# Editing an antibody Fv against NATD1

The starting design is an antibody Fv, a pair of heavy and light variable domains, that sits against the C-terminal portion of the target sequence, protein NATD1 from Bdelloidea.

Target: MEVIHDQLNQEFKIELDKSTSDKAYLSYEYQGDTIDFQHTFVPSKYRGQGIAEKLVQNALSYVDNESSIKRIIPSCSYVANFLLTKAPQYARYLKK

Starting design: VH: QITLKESGPTLVKPTQTLTLTCTVSGFSLTKYDVHWIRQPPGKALEWLGVILDTGVKLYNAAFMSRLTITKDNSKNQVVLTMNNMDPVDTATYYCARDSLTSLYFDYWGQGTLVTVSS VL: DIQMTQSPSSLSASVGDRVTITCKASQDGRKDLAWYQQKPGKAPKLLIYDATSRHTGVPDRFSGSGYGTDFTFTISSLQPEDIATYFCQQYDYLPLTFGQGTKLEIK

Predicted structure:
Amino acid sequence: MEVIHDQLNQEFKIELDKSTSDKAYLSYEYQGDTIDFQHTFVPSKYRGQGIAEKLVQNALSYVDNESSIKRIIPSCSYVANFLLTKAPQYARYLKK
Amino acid sequence: QITLKESGPTLVKPTQTLTLTCTVSGFSLTKYDVHWIRQPPGKALEWLGVILDTGVKLYNAAFMSRLTITKDNSKNQVVLTMNNMDPVDTATYYCARDSLTSLYFDYWGQGTLVTVSS
Amino acid sequence: DIQMTQSPSSLSASVGDRVTITCKASQDGRKDLAWYQQKPGKAPKLLIYDATSRHTGVPDRFSGSGYGTDFTFTISSLQPEDIATYFCQQYDYLPLTFGQGTKLEIK
């Protein structure tokens, strides 16, 4: 399963089933030099397979490689918990 | 003048819920983040959690099942709620402001000692 | 969690002495380290941030150095009012973690 960064719709997504148009996604919005991760969604029949983790890992990697992004707002509770438990090295992005 | 002050009960029985209020002055809770930190007697400080300027809450995993932090920006208050208190939770509880750009603490409240005993 | 190990756990020194305290992080924390002074019954007071920078109003005798895992806090000439416990804090990783402290006494 490949993570696609859809910049037009401001989301990281995985297309799960083309026949049903099922997708998982992590949506975000920009506020200047800040990226606000707002919503993580995985369809119920695909949960428990590490899909949300893959979405967040790809999003954080993108942020780390994008010099114009200075701050993360983890409005999504999944992303907030992920930063605390799985990706604590990104704590520096939590301040202005 | 920047100040933070913790208020609430100093004695709590095991299993009860602790509620502490941090009242701040001299800065805005819409701009600066206020953390809760505790210090058991004779031991290291323990970070409990933070409520960010956006209202987003981050809790230390060791406490997250029983910890709630809320704030009211207009009242200059940050509230800690901690359920199911145990004698090991006896500590001095501090609220502290981090810096604008990093997660170190430039201003602290005086602290309030909370004793948990029968 | 990143463990912060301080040494020594306590020390005694005379007024005018140079005092050195070390702090070791269990993982590379870059420069994201602060030092605090805590007097008995009082809240911590920030002295040093970003490993080397003095907070506003902190006397020149207090300094910090280091990067990564090994950090040093120095009082160049100990004064009577410097009796306190000193401890480090890392803020590169969540959860934020603190050293156990070094108790400093005057002989």

Residues are numbered sequentially along each chain, not by an antibody scheme. Structures and outcomes alike are computed, not measured, and reflect how a prediction rates each variant's interface.

Heavy Asp33 and Asp98 form salt bridges with target Lys95, heavy Asp53 pairs with target Arg71 and Lys96, and the CDR-H3 backbone hydrogen-bonds to these terminal lysines. Heavy Thr54 and Val56 lie along a target strand, while heavy Trp47, Leu58 and Leu103 and light Leu94 cover nonpolar residues on the target's helices. Light Tyr93 rests on target Pro88 and Gln89, and light Arg30 lies near target Arg92.

Each trial edits the reference, meaning the best design so far, and is compared with it.

## The acidic residues of CDR-H1 and CDR-H3

Q: Trial 1 makes heavy Asp98→Glu in CDR-H3. What does a longer acid do?

A: The modelled interaction gets much weaker. Heavy Asp98 lies against target Lys95 and forms a salt bridge with it, whereas the variant cannot be placed confidently on the target. Glutamate keeps the charge and adds a methylene, which suggests that the position of the carboxylate matters.

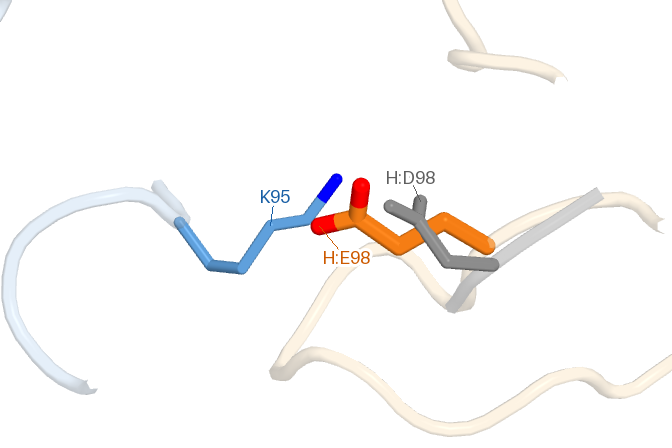
Heavy Asp98→Glu is overlaid on the reference pose, with the old side chain gray, the new one orange and target Lys95 blue. In every panel, a dashed line is a polar contact in that particular model; the discussion ignores those that don't recur across predictions.

Q: Trial 2 makes heavy Asp33→Asn in CDR-H1. How does the amide compare?

A: It ranks worse. Asparagine is close to aspartate in size but neutral, so it cannot reproduce the salt bridge to target Lys95. Lost charge attraction is the likely cause, although the variant's own contacts are uncertain.

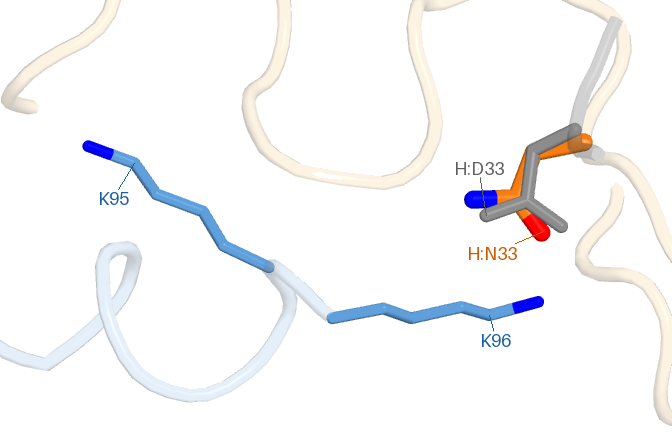
Heavy Asp33→Asn is shown with target Lys95 and Lys96.

Q: What follows from heavy Asp98→Trp in trial 3?

A: The modelled interface deteriorates. A bulky indole replaces the acid that paired with target Lys95, and no dependable binding arrangement emerges. Aromatic rings can attract a lysine's charge, but that apparently does not replace the salt bridge here.

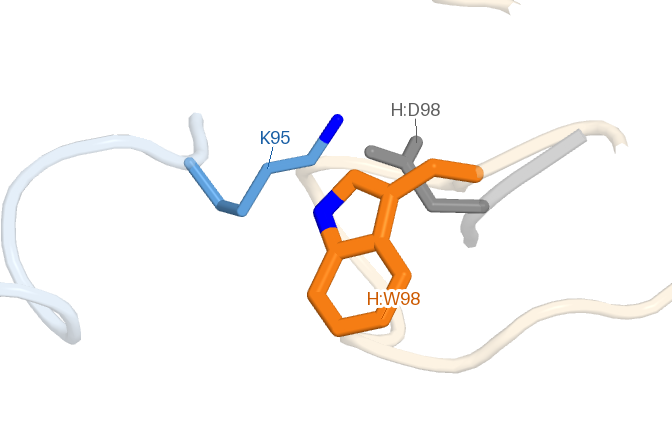
Heavy Asp98→Trp is laid onto the reference pose beside target Lys95.

Q: Trial 4 tries heavy Asp98→Gln. Where does it rank?

A: It ranks far worse, and its placement is unresolved. Glutamine is both longer than aspartate and uncharged, so it probably offers target Lys95 neither the same fit nor the same attraction.

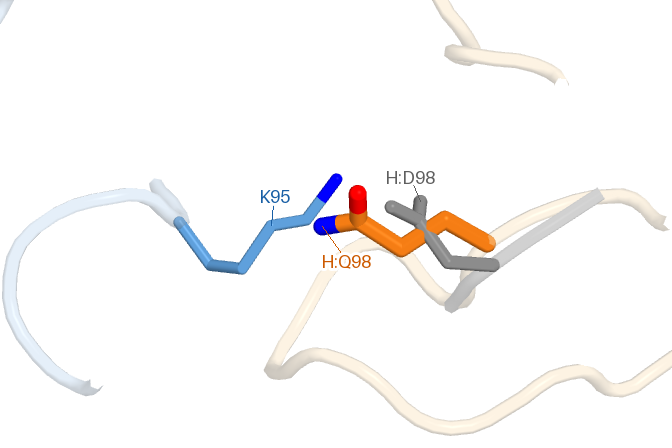
Heavy Asp98→Gln is superimposed on the reference pose with target Lys95.

## The light-chain loops

Q: Trial 5 makes light Leu94→Val in CDR-L3. What does a smaller hydrophobic side chain do?

A: The modelled interface deteriorates sharply. Light Leu94 nestles against target Leu84 and Ala91, both helical residues, while the variant has no reliable pose. Valine is shorter and branches nearer the backbone, so it may fail to reach across this nonpolar patch.

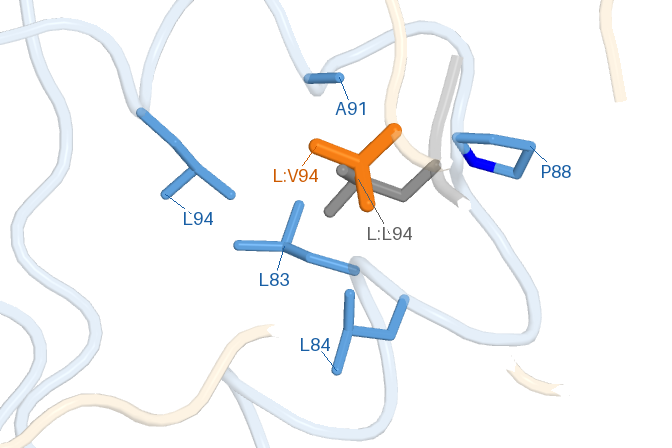
Light Leu94→Val appears with target Leu83, Leu84, Pro88, Ala91 and Leu94.

Q: In trial 6 the edit is light Arg30→Gly, in CDR-L1. What happens?

A: The modelled interaction gets weaker. Light Arg30 sits close to the similarly charged target Arg92, so removing it might have relieved repulsion, yet the variant's position on the target becomes uncertain. The contacts do not explain this result.

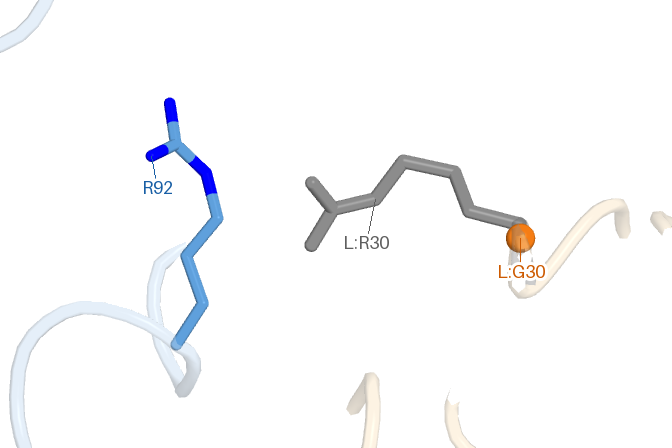
Light Arg30→Gly is shown with target Arg92.

Q: Trial 7 makes light Asp32→Gly in the same loop. How does it fare?

A: It ranks better and becomes the reference. Neither the aspartate nor the glycine touches the target consistently, so any explanation is indirect. Removing a charge or freeing the backbone may help neighbouring loops settle.

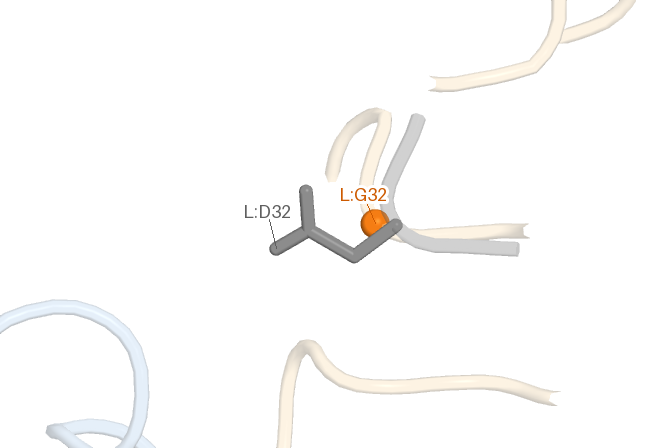
Light Asp32→Gly is shown with no target residue near enough to draw.

## CDR-H3 and the target's terminal lysines

Q: With light Gly32 carried forward, trial 8 makes heavy Leu100→Glu. What is the effect?

A: The ranking is essentially unchanged, and the edit is not kept. In this reference heavy Leu100 only grazes target Lys95 and Lys96, and glutamate does the same. An acid placed near lysines does not necessarily form a salt bridge.

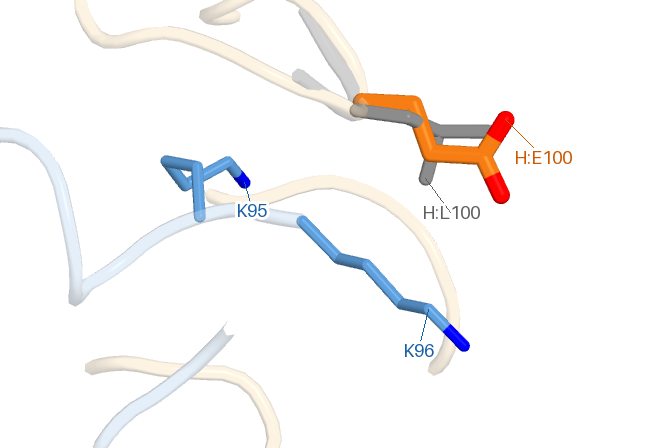
Heavy Leu100→Glu is drawn beside target Lys95 and Lys96.

Q: Trial 9 makes heavy Asp98→Tyr. How does a phenol ring compare?

A: The modelled interaction gets far weaker. Tyrosine cannot supply the salt bridge to target Lys95, and the complex is no longer predicted with confidence. Together with glutamate, tryptophan and glutamine, it suggests that this position needs both a short side chain and a negative charge.

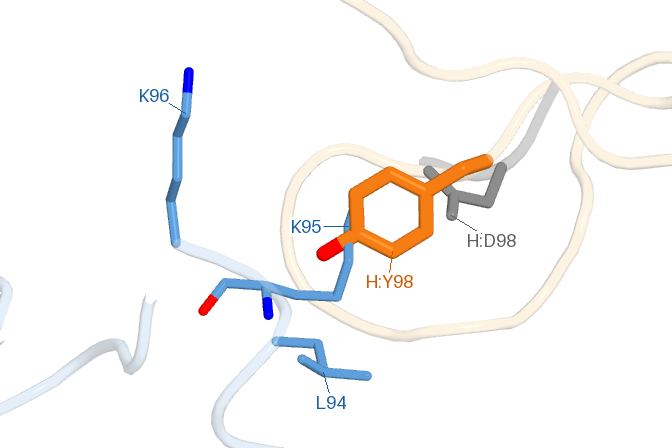
Heavy Asp98→Tyr is overlaid on the reference pose with target Leu94, Lys95 and Lys96.

Q: What does heavy Thr101→Arg do in trial 10?

A: The design ranks much worse. Heavy Thr101 merely brushes target Lys95 and Lys96, and the arginine variant has no trustworthy placement. A long, positive side chain may repel these lysines or crowd the loop, so even a peripheral position can be restrictive.

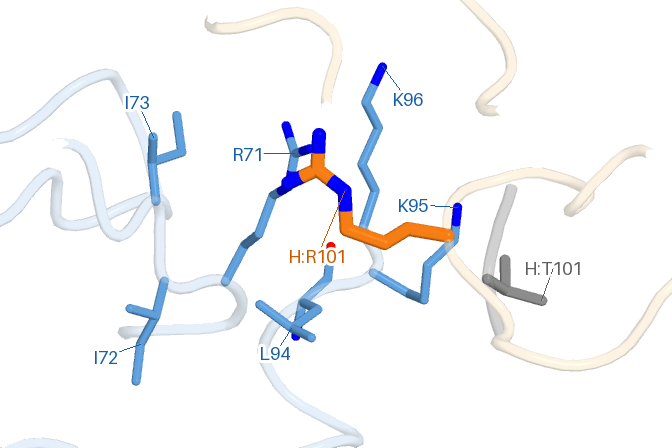
Heavy Thr101→Arg is laid onto the reference pose with target Arg71, Ile72, Ile73, Leu94, Lys95 and Lys96.

## CDR-H2 and the target's strand and helices

Q: Trial 11 makes heavy Leu58→Asn. What does a polar residue of similar size do?

A: The modelled interface deteriorates greatly. In the reference, heavy Leu58 sits among target Ala80, Leu84 and Leu94, whereas the variant's contacts cannot be assigned. An amide probably suits this surface poorly, because it would shed water without finding hydrogen-bond partners among those side chains.

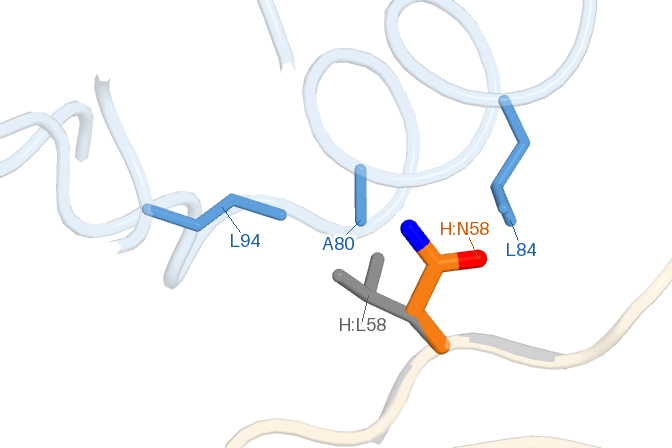
Heavy Leu58→Asn is superimposed on the reference pose with target Ala80, Leu84 and Leu94.

Q: And heavy Leu58→Tyr, in trial 12?

A: This also ranks far worse. Leucine's fit against the same nonpolar patch gives way to an uncertain pose. Tyrosine has ample hydrophobic surface but is larger, flatter and tipped with a hydroxyl. Both substitutions fit the idea that this site selects for aliphatic character and moderate size.

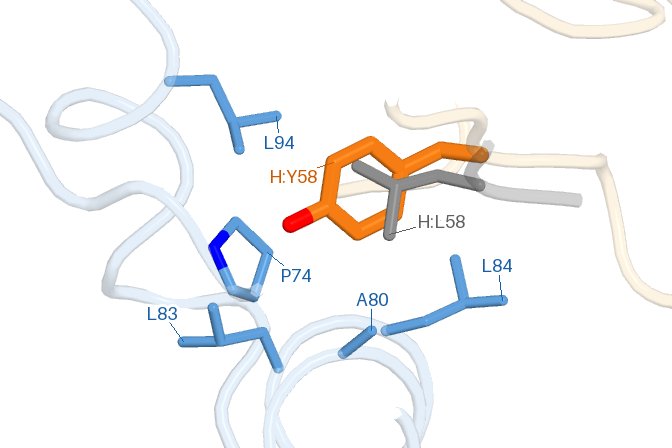
Heavy Leu58→Tyr appears with target Pro74, Ala80, Leu83, Leu84 and Leu94.

Q: Trial 13 makes heavy Lys57→Pro, one position earlier. What results?

A: The modelled interaction gets stronger, making this the new reference. Neither lysine nor proline keeps a contact with the target, but the adjacent heavy Val56 now also rests against target Ser75 in the strand. Proline restricts the backbone and may hold the loop in a suitable shape, though losing a positive charge could contribute too.

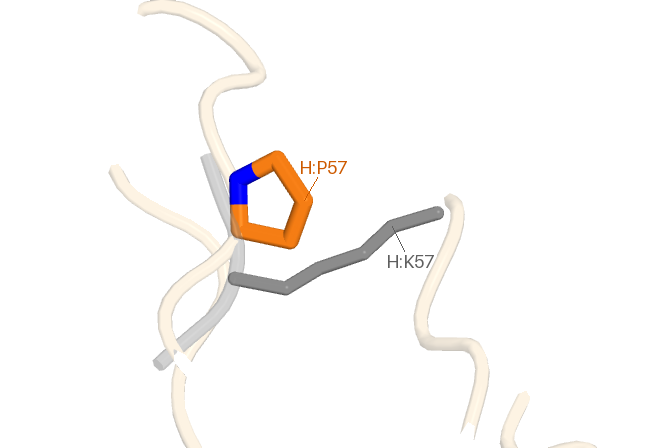
Heavy Lys57→Pro is shown with no target residue within drawing range.

Q: Trial 14 adds heavy Tyr59→Asp + heavy Leu100→Glu to the reference carrying light Gly32 and heavy Pro57. How does the pair fare?

A: The modelled interface improves, and both edits are kept. Heavy position 59 only skims target Leu84, before and after. In CDR-H3, heavy Leu100 has a backbone hydrogen bond to target Lys96 in this reference, whereas glutamate makes just glancing contact with target Lys95 and Lys96.

These contacts do not account for the gain, although extra negative charge may complement this basic part of the target. Heavy Leu100→Glu made little difference on an earlier reference and heavy Tyr59→Asp is not tested alone, so neither can take the credit.

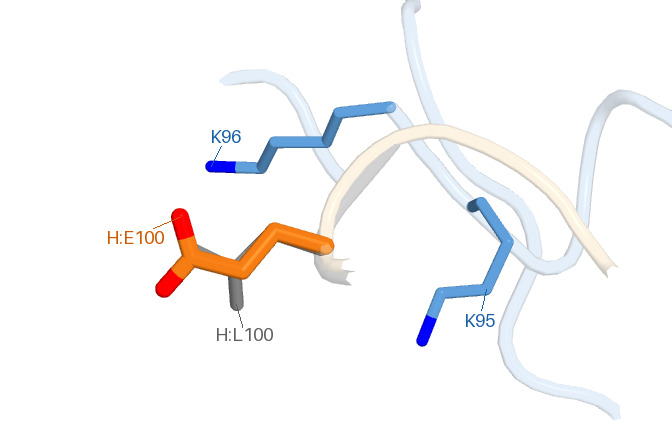
Heavy Leu100→Glu is shown with target Lys95 and Lys96.

Q: Trial 15 makes heavy Asp53→Met in CDR-H2. What does a flexible nonpolar side chain do?

A: The modelled interaction gets much weaker, so the reference stands. Heavy Asp53 forms a salt bridge with target Arg71 on the strand. Methionine still leans against that arginine but cannot pair with its charge, and heavy Leu58 also loses contact with target Pro74. Touching the arginine seems a poor substitute for the ionic pairing, which may help position the loop.

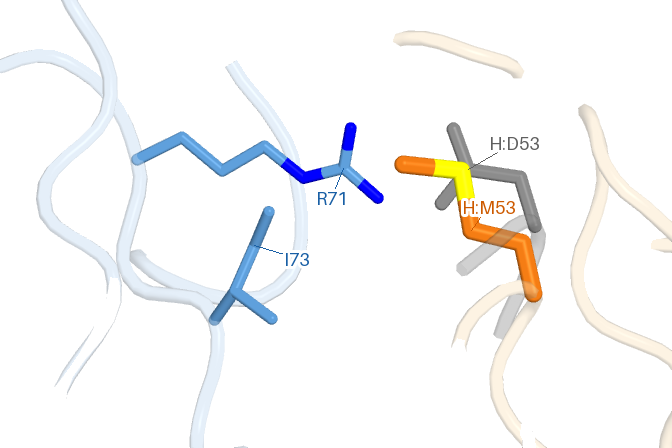
Heavy Asp53→Met is drawn with target Arg71 and Ile73.

## The whole interface

The best design comes from trial 14 and carries light Asp32→Gly + heavy Lys57→Pro + heavy Tyr59→Asp + heavy Leu100→Glu. It ranks far better than the start, and its interface is predicted with confidence.

Final design: VH: QITLKESGPTLVKPTQTLTLTCTVSGFSLTKYDVHWIRQPPGKALEWLGVILDTGVPLDNAAFMSRLTITKDNSKNQVVLTMNNMDPVDTATYYCARDSETSLYFDYWGQGTLVTVSS VL: DIQMTQSPSSLSASVGDRVTITCKASQDGRKGLAWYQQKPGKAPKLLIYDATSRHTGVPDRFSGSGYGTDFTFTISSLQPEDIATYFCQQYDYLPLTFGQGTKLEIK

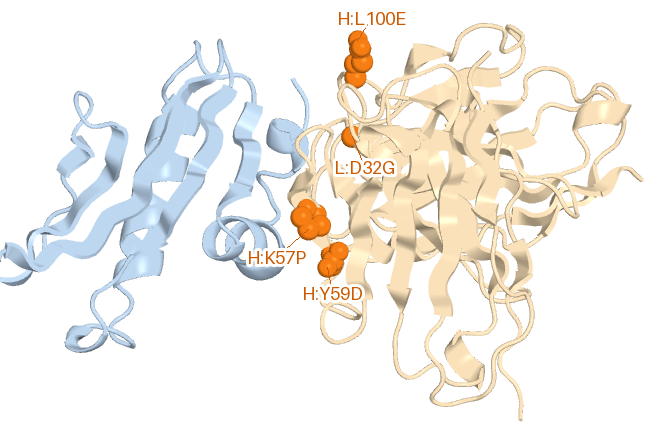
The final complex shows the target in pale blue, the binder in pale orange and the side chains that differ from the start as orange spheres.

The predictions favor aspartates at heavy positions 33, 53 and 98. In the final design heavy Asp53 pairs with target Arg71, heavy Asp98 with target Lys95, and heavy Asp33 with both. They also favor leucines at heavy 58 and light 94, covering the nonpolar surface around target Leu84 and Leu94. Around this core they prefer glycine at light 32, proline at heavy 57 and the combination of acids at heavy 59 and 100, all with little direct contact, as well as arginine over glycine at light 30.

They argue against neutralizing the salt-bridging acids, lengthening heavy Asp98, shortening light Leu94, making heavy Leu58 polar or aromatic, or placing arginine at heavy 101 beside the target's terminal lysines.